Biochemist: The target is bacterial shikimate kinase, an enzyme of aromatic amino acid synthesis: MRNIILCGFMGCGKTTVGQHLARLTGLSYVDLDAEIEFEQGVPIPEIFAAQGEPYFRDLEHQAVKRLAGRSRCVVSTGGGALTFRRNIDALSREDLVVFLDAAFPICYQRIRWSDRPIVQSSTPEELYALFEARRTCYLEASSFTVDASQTVAQIAGEIAARYRCMDWEKA
The starting minibinder has 81 residues: QHEEEEDLERRRRELRRRFDEAFEEFEAMLDEQEERYREEEGDGDYEDLYDEEYTEEERRIFDKFQKFMEEYMKFERKLAQ

This is the structural model for those sequences.
């Protein structure tokens, strides 16, 4: 009945791990940002440009709130989603919130050519400062942290094992 | 007081220099990895490139960049207080 909610900095592997994990567990894969884009009919960068960040953050909050009524999903959240208290508070206590803890250089190597506005407009120092600030938030939001310097299979395997252990304990 | 400010500025420049050198080496490593991946895999998604284990030399470059960036940024945060 529980969801698995993945959080972490951009470039930490949420999508790749989430898709592999969904296959491994038989859960449905959900990309929260993709759902927002589908509902709005435009990409997130266009939402930022046309209506601004506060508007997007409200859409994101509504998407997070809807997760409480869902089950049996592996959910990848955007890098900013679980940095806001209202979003953390909106999650079901039954969900397994997992922080994919990748070192900054791992994240940087994956995002340095990204089209993301924040990446395009930031120096490495600014991105590192954002990384550190958000890491504190991900730690507070999560109940399980995985070393994301491992392979996709290793990371997904650890999460799946934790998830199955929690279901067994409820039985 | 003035001597203290000059010492802090000297340390800032040294930490920044180390960070810049480590970053340039790290970026060069990434550029080489991406060129090899493109030649071997064509125009595939290069996020897959980084699911492989690093060589010892790549690990050394990675660790050096992380260490010097952390040191520089920690020093900068202290000065902002």
């Amino acid at each position: 009945m529980r969801n698995i909610i993945l959080c972490g900095f951009m470039g930490c592997g949420k999508t790749t791990v989430g898709q592999h994990l969904a296959r491994l567990t038989g859960l449905s894969y959900v990309d929260l940002d993709a759902e927002i884009e589908f509902e709005q009919g435009v990409p997130i960068p266009e939402i930022f440009a046309a209506q601004g960040e506060p508007y997007f953050r409200d859409l994101e909050h509504q998407a997070v709130k809807r997760l409480a009524g869902r089950s049996r999903c592996v959910v990848s959240t955007g890098g900013g989603a679980l940095t806001f208290r209202r979003n953390i508070d909106a999650l079901s206590r039954e969900d397994l919130v997992v922080f994919l803890d990748a070192a900054f250089p791992i994240c940087y190597q994956r995002i340095r050519w990204s089209d993301r506005p924040i990446v395009q407009s930031s120096t490495p120092e600014e991105l590192y400062a954002l990384f550190e600030a958000r890491r504190t938030c991900y730690l507070e939001a999560s109940s399980f942290t995985v070393d994301a310097s491992q392979t996709v299979a290793q990371i997904a395997g650890e999460i799946a094992a934790r998830y199955r252990c929690m279901d067994w304990e409820k039985a | 007081q003035h001597e203290e400010e000059e010492d802090l500025e000297r340390r800032r420049r040294e930490l920044r220099r180390r960070f810049d050198e480590a970053f340039e080496e790290f970026e060069a490593m990434l550029d080489e990895q991406e060129e090899r991946y493109r030649e071997e895999e064509g125009d595939g998604d290069y996020e897959d490139l980084y699911d492989e284990e690093y060589t010892e030399e790549e690990r050394r470059i990675f660790d050096k960049f992380q260490k010097f960036m952390e040191e520089y940024m920690k020093f900068e945060r202290k000065l902002a207080q």
How does it sit?

Structural biologist: It is a helical binder. Helices 1 and 3 do most of the touching, with help from helix 2 and the loop after it. On the target, F104, P105, I106 and Y108 offer a greasy, aromatic surface. R112 lies near three binder acids, E27, D31 and E34, while E125 pairs with the binder's R16. Binder F23, F26, F62 and F65 pack against the greasy part. All of this is computed: a prediction model's interface score, not a laboratory assay, settles each verdict, and whether any version really binds is unknown.

Biochemist: The first step joins R16->K + F26->Q + M73->L + R77->L. In the start, R16 forms a salt bridge with target E125, F26 packs on P105, M73 lies against E125 and Y128, and R77 pairs with E132. What happens?

Structural biologist: Predicted affinity decreases sharply, so the start remains the current lead. The model no longer places these four residues reliably, so there are no new contacts to read. With four swaps made together, none can be singled out.

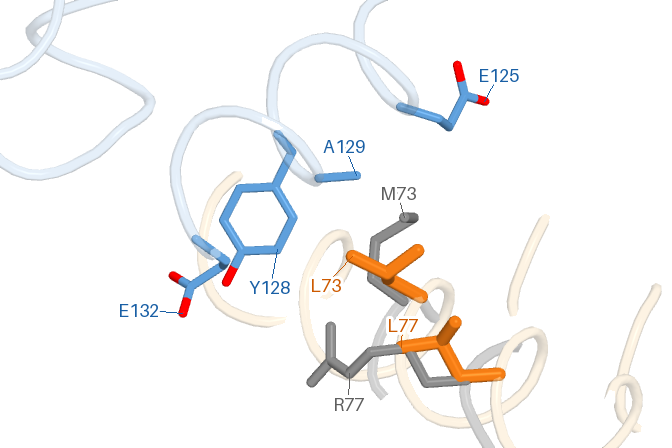
Close-up of M73->L and R77->L, with the old side chains gray, the new ones orange, and target residues E125, Y128, A129 and E132 blue. Dashes in these pictures mark polar contacts in a single prediction; the discussion ignores those that don't recur across predictions.

Biochemist: Next is F65->E + Y72->F, again on the start. F65 packs on target F104 and P105; Y72 has no steady contact.

Structural biologist: This pair ranks far worse and is dropped. E65 only grazes P105, and F72 only grazes E125. Binder L30 gains packing on Y108, but M73 loses E125. A charged side chain probably suits the greasy F104 and P105 poorly, though the pair doesn't isolate that effect.

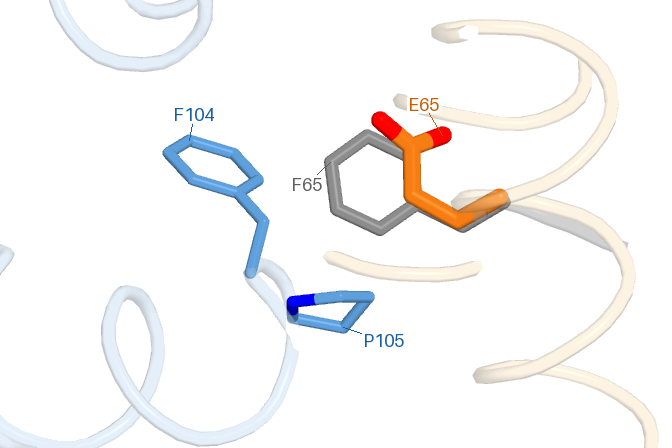
Close-up of F65->E, shown with target residues F104 and P105.

Biochemist: Now M69->L alone. M69 packs on target F104 and Y128.

Structural biologist: The swap is predicted to be neutral, and the start stays in the lead. L69 keeps both contacts, while L30 reaches Y108 and Q33 hydrogen-bonds to Q109. One greasy side chain replaces another of similar size, which likely explains the small effect.

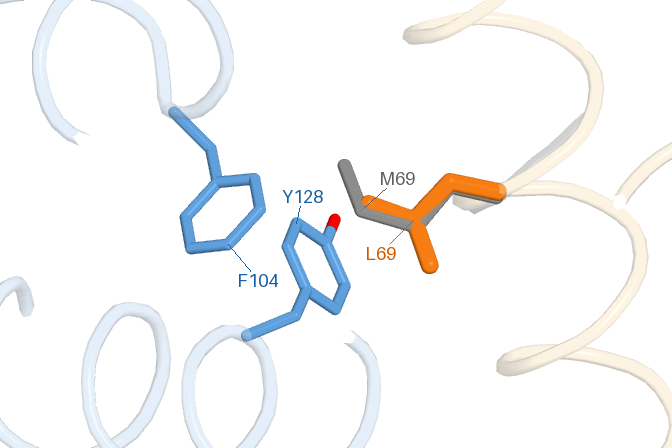
Close-up of M69->L, shown with target residues F104 and Y128.

Biochemist: M69->L returns in the next step, with R16->K + F19->Y + E76->R. R16 has its salt bridge to E125, F19 grazes P124 and E125, M69 packs as before, and E76 touches nothing steadily.

Structural biologist: Predicted affinity increases, and all four swaps carry forward. Y19 now packs on E125 and hydrogen-bonds to it; K16 and R76 merely brush that residue. L69 keeps its packing, L30 gains Y108, and Y50 trades Q109 for V152. Binder D20 also comes close to E125, an unhelpful pairing of like charges. Tyrosine's added polar group may help beside E125, but the gain belongs to the set.

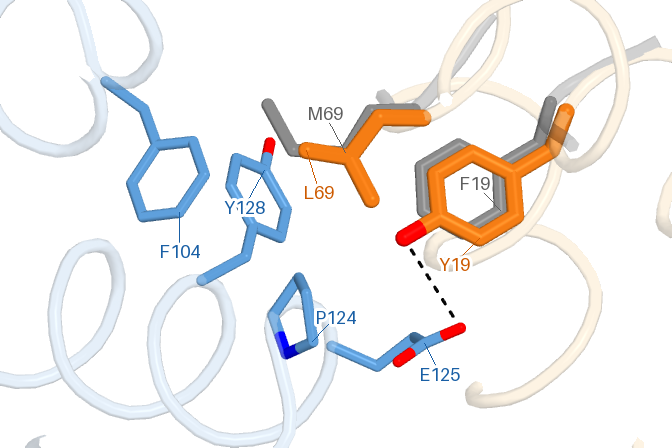
Close-up of M69->L and F19->Y, shown with target residues F104, P124, E125 and Y128.

Biochemist: On that new lead, K16->D. K16 only brushes target E125.

Structural biologist: It ranks far worse, so K16 stays. D16 has no steady contact, even though D51 gains packing on V152 and a side-chain hydrogen bond to its backbone, and Y54 gains I106. Y50 loses V152. The likely problem is charge: an acid replaces a base in the neighbourhood of acidic E125.

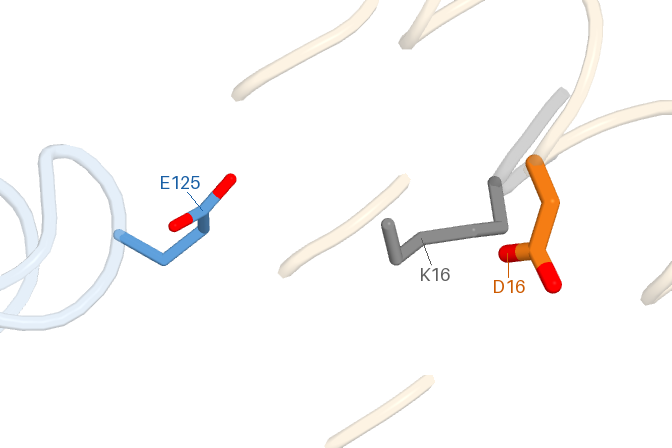
Close-up of K16->D, shown with target residue E125.

Biochemist: Then Y19->R. Y19 packs on target E125 and hydrogen-bonds to it.

Structural biologist: The swap is predicted to be strongly deleterious, and Y19 is kept. R19 does form a salt bridge with E125, so the local contact doesn't explain the drop. Elsewhere F26 loses Y108 and Y50 loses V152, which may be part of it.

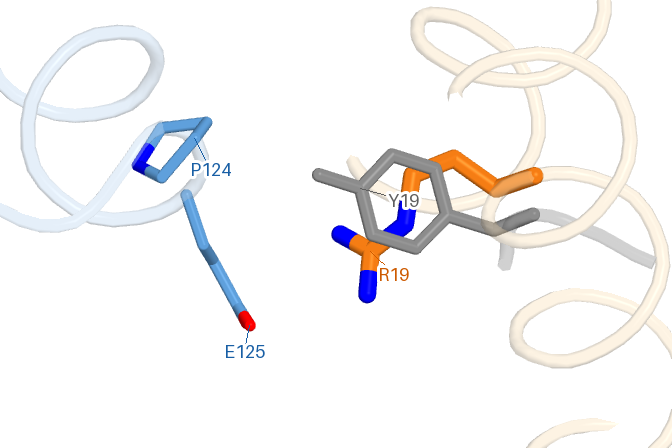
Close-up of Y19->R, shown with target residues P124 and E125.

Biochemist: What about F62->W? F62 packs on target P105 and I106.

Structural biologist: Predicted affinity decreases, and F62 remains. W62 holds both contacts and adds A103, so the contact list alone gives no reason. The larger ring system may simply be too bulky there.

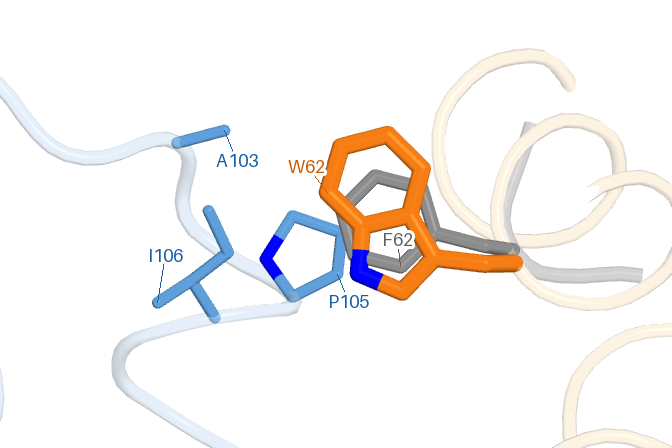
Close-up of F62->W, shown with target residues A103, P105 and I106.

Biochemist: Another combination: Y19->A + D51->Q + R59->Q + Q66->M. Y19 has its packing and hydrogen bond at E125, Q66 packs on P105, and D51 and R59 have no steady contact.

Structural biologist: The set ranks far worse, and the current lead is unchanged. A19 touches nothing steadily, Q51 packs on T151, Q59 stays free, and M66 keeps P105. Packing is also lost from F26 to Y108, Y50 to V152 and E70 to Y128. Alanine is too short to replace tyrosine's contacts, a plausible contributor, but four swaps arrive together.

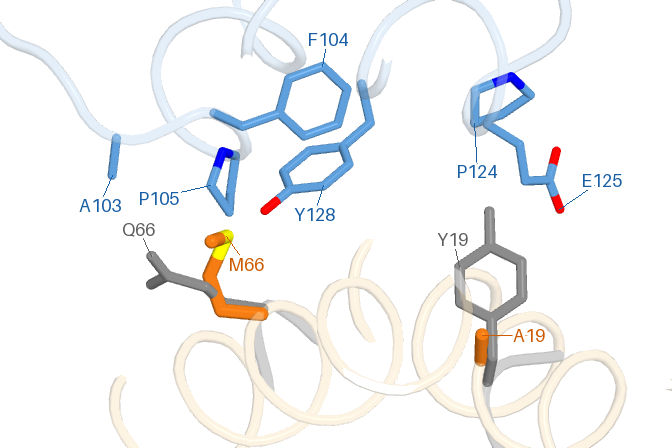
Close-up of Q66->M and Y19->A, shown with target residues A103, F104, P105, P124, E125 and Y128.

Biochemist: Now E27->K. E27 hydrogen-bonds to target Y108 and forms a salt bridge with R112.

Structural biologist: It is predicted to be deleterious, so E27 stays. K27 barely reaches R112 and loses Y108. D51 gains V152, through packing and a bond to its backbone, and Y50 exchanges V152 for Q109. The probable reason is repulsion, since lysine and R112 are both positively charged.

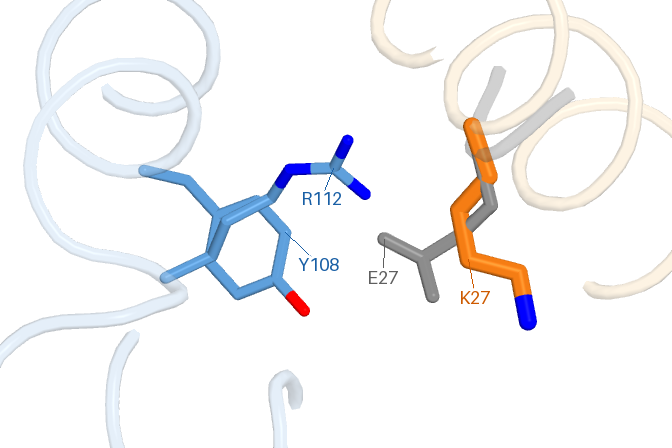
Close-up of E27->K, shown with target residues Y108 and R112.

Biochemist: Back to position 62 with F62->A. In the current lead, F62 still packs on P105 and I106.

Structural biologist: Predicted affinity increases, and F62->A joins the lead. A62 only grazes P105, so the gain doesn't come from its own contacts. Y50 and Y54 both pack on Q109, while L30 loses Y108 and Y50 loses V152. Together with the tryptophan result, this suggests that less bulk is favored here.

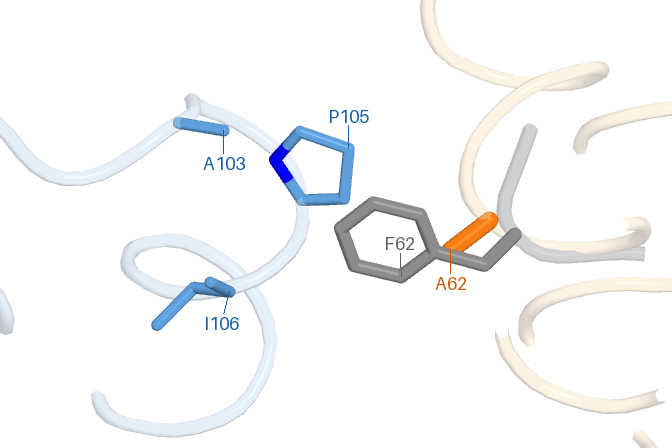
Close-up of F62->A, shown with target residues A103, P105 and I106.

Biochemist: Position 65 also comes up again, as F65->Q alone. F65 packs on target F104 and P105.

Structural biologist: The swap ranks far worse and is not kept. Q65 just grazes P105. K16 gains a salt bridge with E125, and E27 and L30 pack on Y108, but Y19 loses its hydrogen bond to E125. Replacing an aromatic ring with a polar side chain probably costs greasy packing that those gains don't repay.

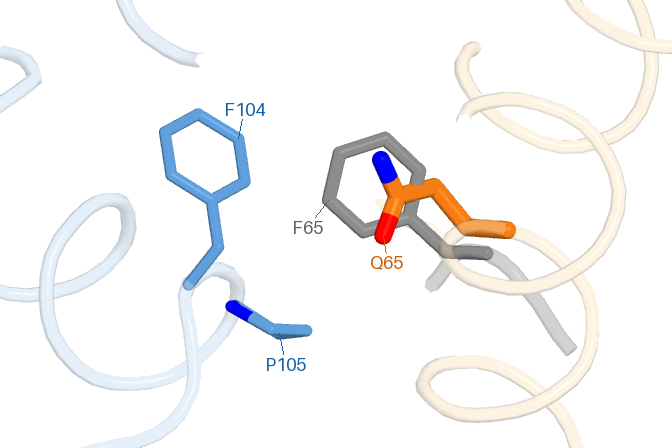
Close-up of F65->Q, shown with target residues F104 and P105.

Biochemist: Next, E27->D + Q33->L + Y54->M + F65->V. E27 bonds to Y108 and R112, Q33 hydrogen-bonds to Q109, Y54 packs on and hydrogen-bonds to Q109, and F65 packs on F104 and P105.

Structural biologist: Predicted affinity decreases strongly, and none of the four is retained. D27 keeps the salt bridge to R112 and adds a hydrogen bond from its own backbone, but loses Y108. L33 has no steady contact, M54 only grazes Q109, and V65 keeps P105 without F104. The smaller side chain at 65 may contribute, though the group hides each swap's share.

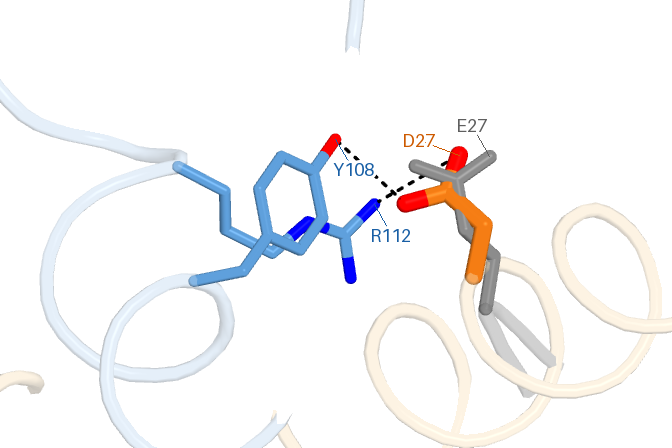
Close-up of E27->D, shown with target residues Y108 and R112.

Biochemist: D51->S by itself, then. In the current lead, D51 packs on target T151 and V152, and its side chain hydrogen-bonds to the backbone of V152.

Structural biologist: This one ranks worse, and D51 stays. S51 makes no steady contact. Serine is polar but shorter, so it likely fails to reach what aspartate reached.

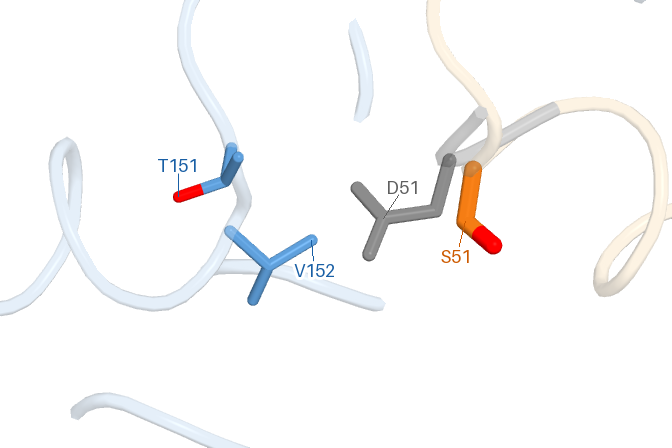
Close-up of D51->S, shown with target residues T151 and V152.

Biochemist: The next step pairs E41->N + Y54->W. E41 has no steady contact; Y54 packs on Q109 and hydrogen-bonds to it.

Structural biologist: The pair is predicted to be beneficial, and both swaps carry forward. W54 gives up the hydrogen bond but packs on P105, I106 and Q109. N41 still touches nothing, while L30 gains Y108 and E34 packs on W113. The larger aromatic surface probably suits P105 and I106, although the two swaps were not separated.

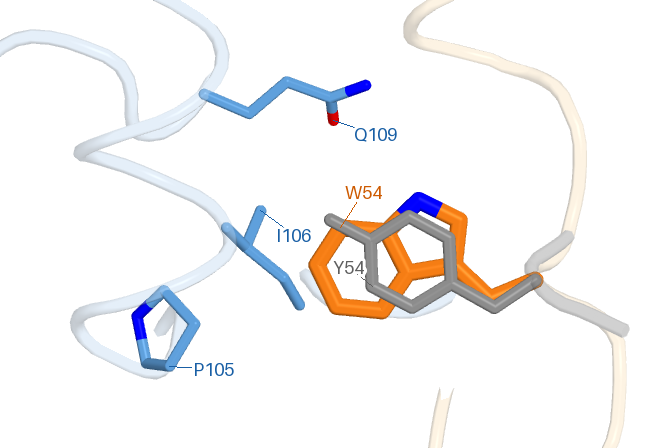
Close-up of Y54->W, shown with target residues P105, I106 and Q109.

Biochemist: Q66->M alone, on that lead? Q66 packs on target P105.

Structural biologist: No real change in predicted affinity, so Q66 is kept. M66 adds F104 and Y128, and E70 hydrogen-bonds to Y128, but F65 loses P105 and M73 loses Y128. The gains and losses may roughly cancel.

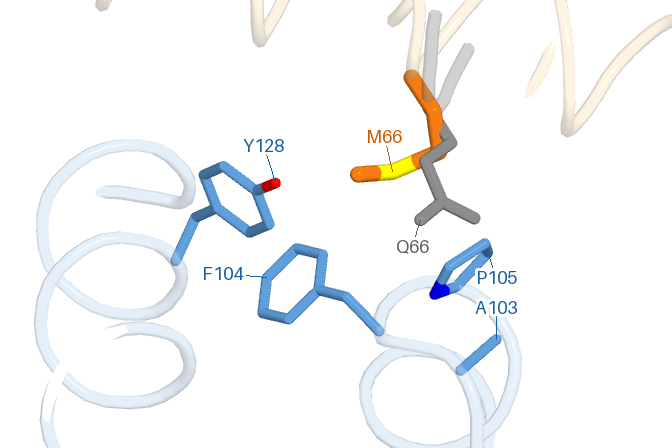
Close-up of Q66->M, shown with target residues A103, F104, P105 and Y128.

Biochemist: And E27->N + Q66->K? E27 bonds to Y108 and R112; Q66 packs on P105.

Structural biologist: The pair ranks about level, so the current lead stands. N27 keeps a hydrogen bond to R112, and K66 packs on A103 and P105. L30 loses Y108 and E34 loses its packing on W113. Asparagine is neutral, which may be why it avoids lysine's penalty beside R112.

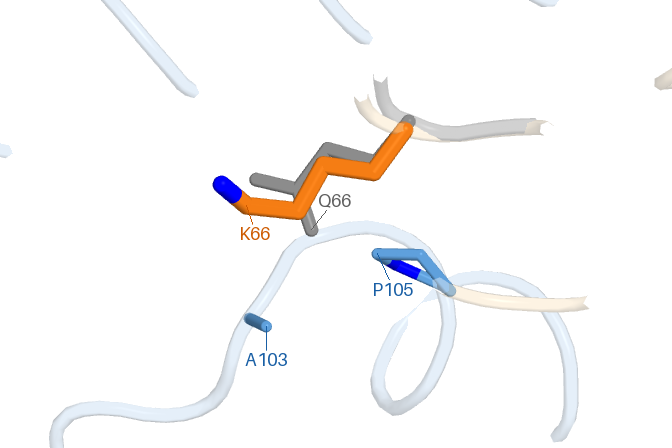
Close-up of Q66->K, shown with target residues A103 and P105.

Biochemist: So which design finishes best?

Structural biologist: The one carrying R16->K, F19->Y, E41->N, Y54->W, F62->A, M69->L and E76->R. It is predicted to rank far better than the start.
Final design: QHEEEEDLERRRRELKRRYDEAFEEFEAMLDEQEERYREENGDGDYEDLYDEEWTEEERRIADKFQKFLEEYMKFRRKLAQ

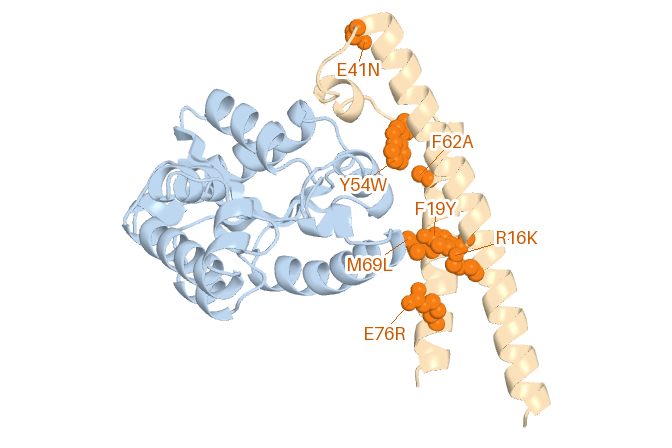
The whole final complex, with the target pale blue, the binder pale orange, and the side chains that differ from the start as orange spheres.

Biochemist: What does this target want from a binder?

Structural biologist: The predictions favor an aromatic at 65 against F104 and P105. Glutamine alone is heavily penalized there, and glutamate and valine appear only in losing combinations. Tryptophan at 54 looks useful over P105, I106 and Q109, with the caveat that E41->N came along. Position 62 wants a small side chain: alanine helps, tryptophan hurts.

Near E125, keep tyrosine at 19 and avoid an acid at 16; lysine works there, but its merit over arginine was never isolated. Facing R112, D31 and E34 supply negative charge. Position 27 should not be lysine, while asparagine seems tolerable, as tested alongside Q66->K. Aspartate at 51 is favored over serine for reaching T151 and V152.

Positions 66 and 69 look more forgiving: methionine at 66 and leucine at 69 are each neutral alone. And a new contact is no guarantee: R19 gains a salt bridge and W62 gains A103, yet both rank worse.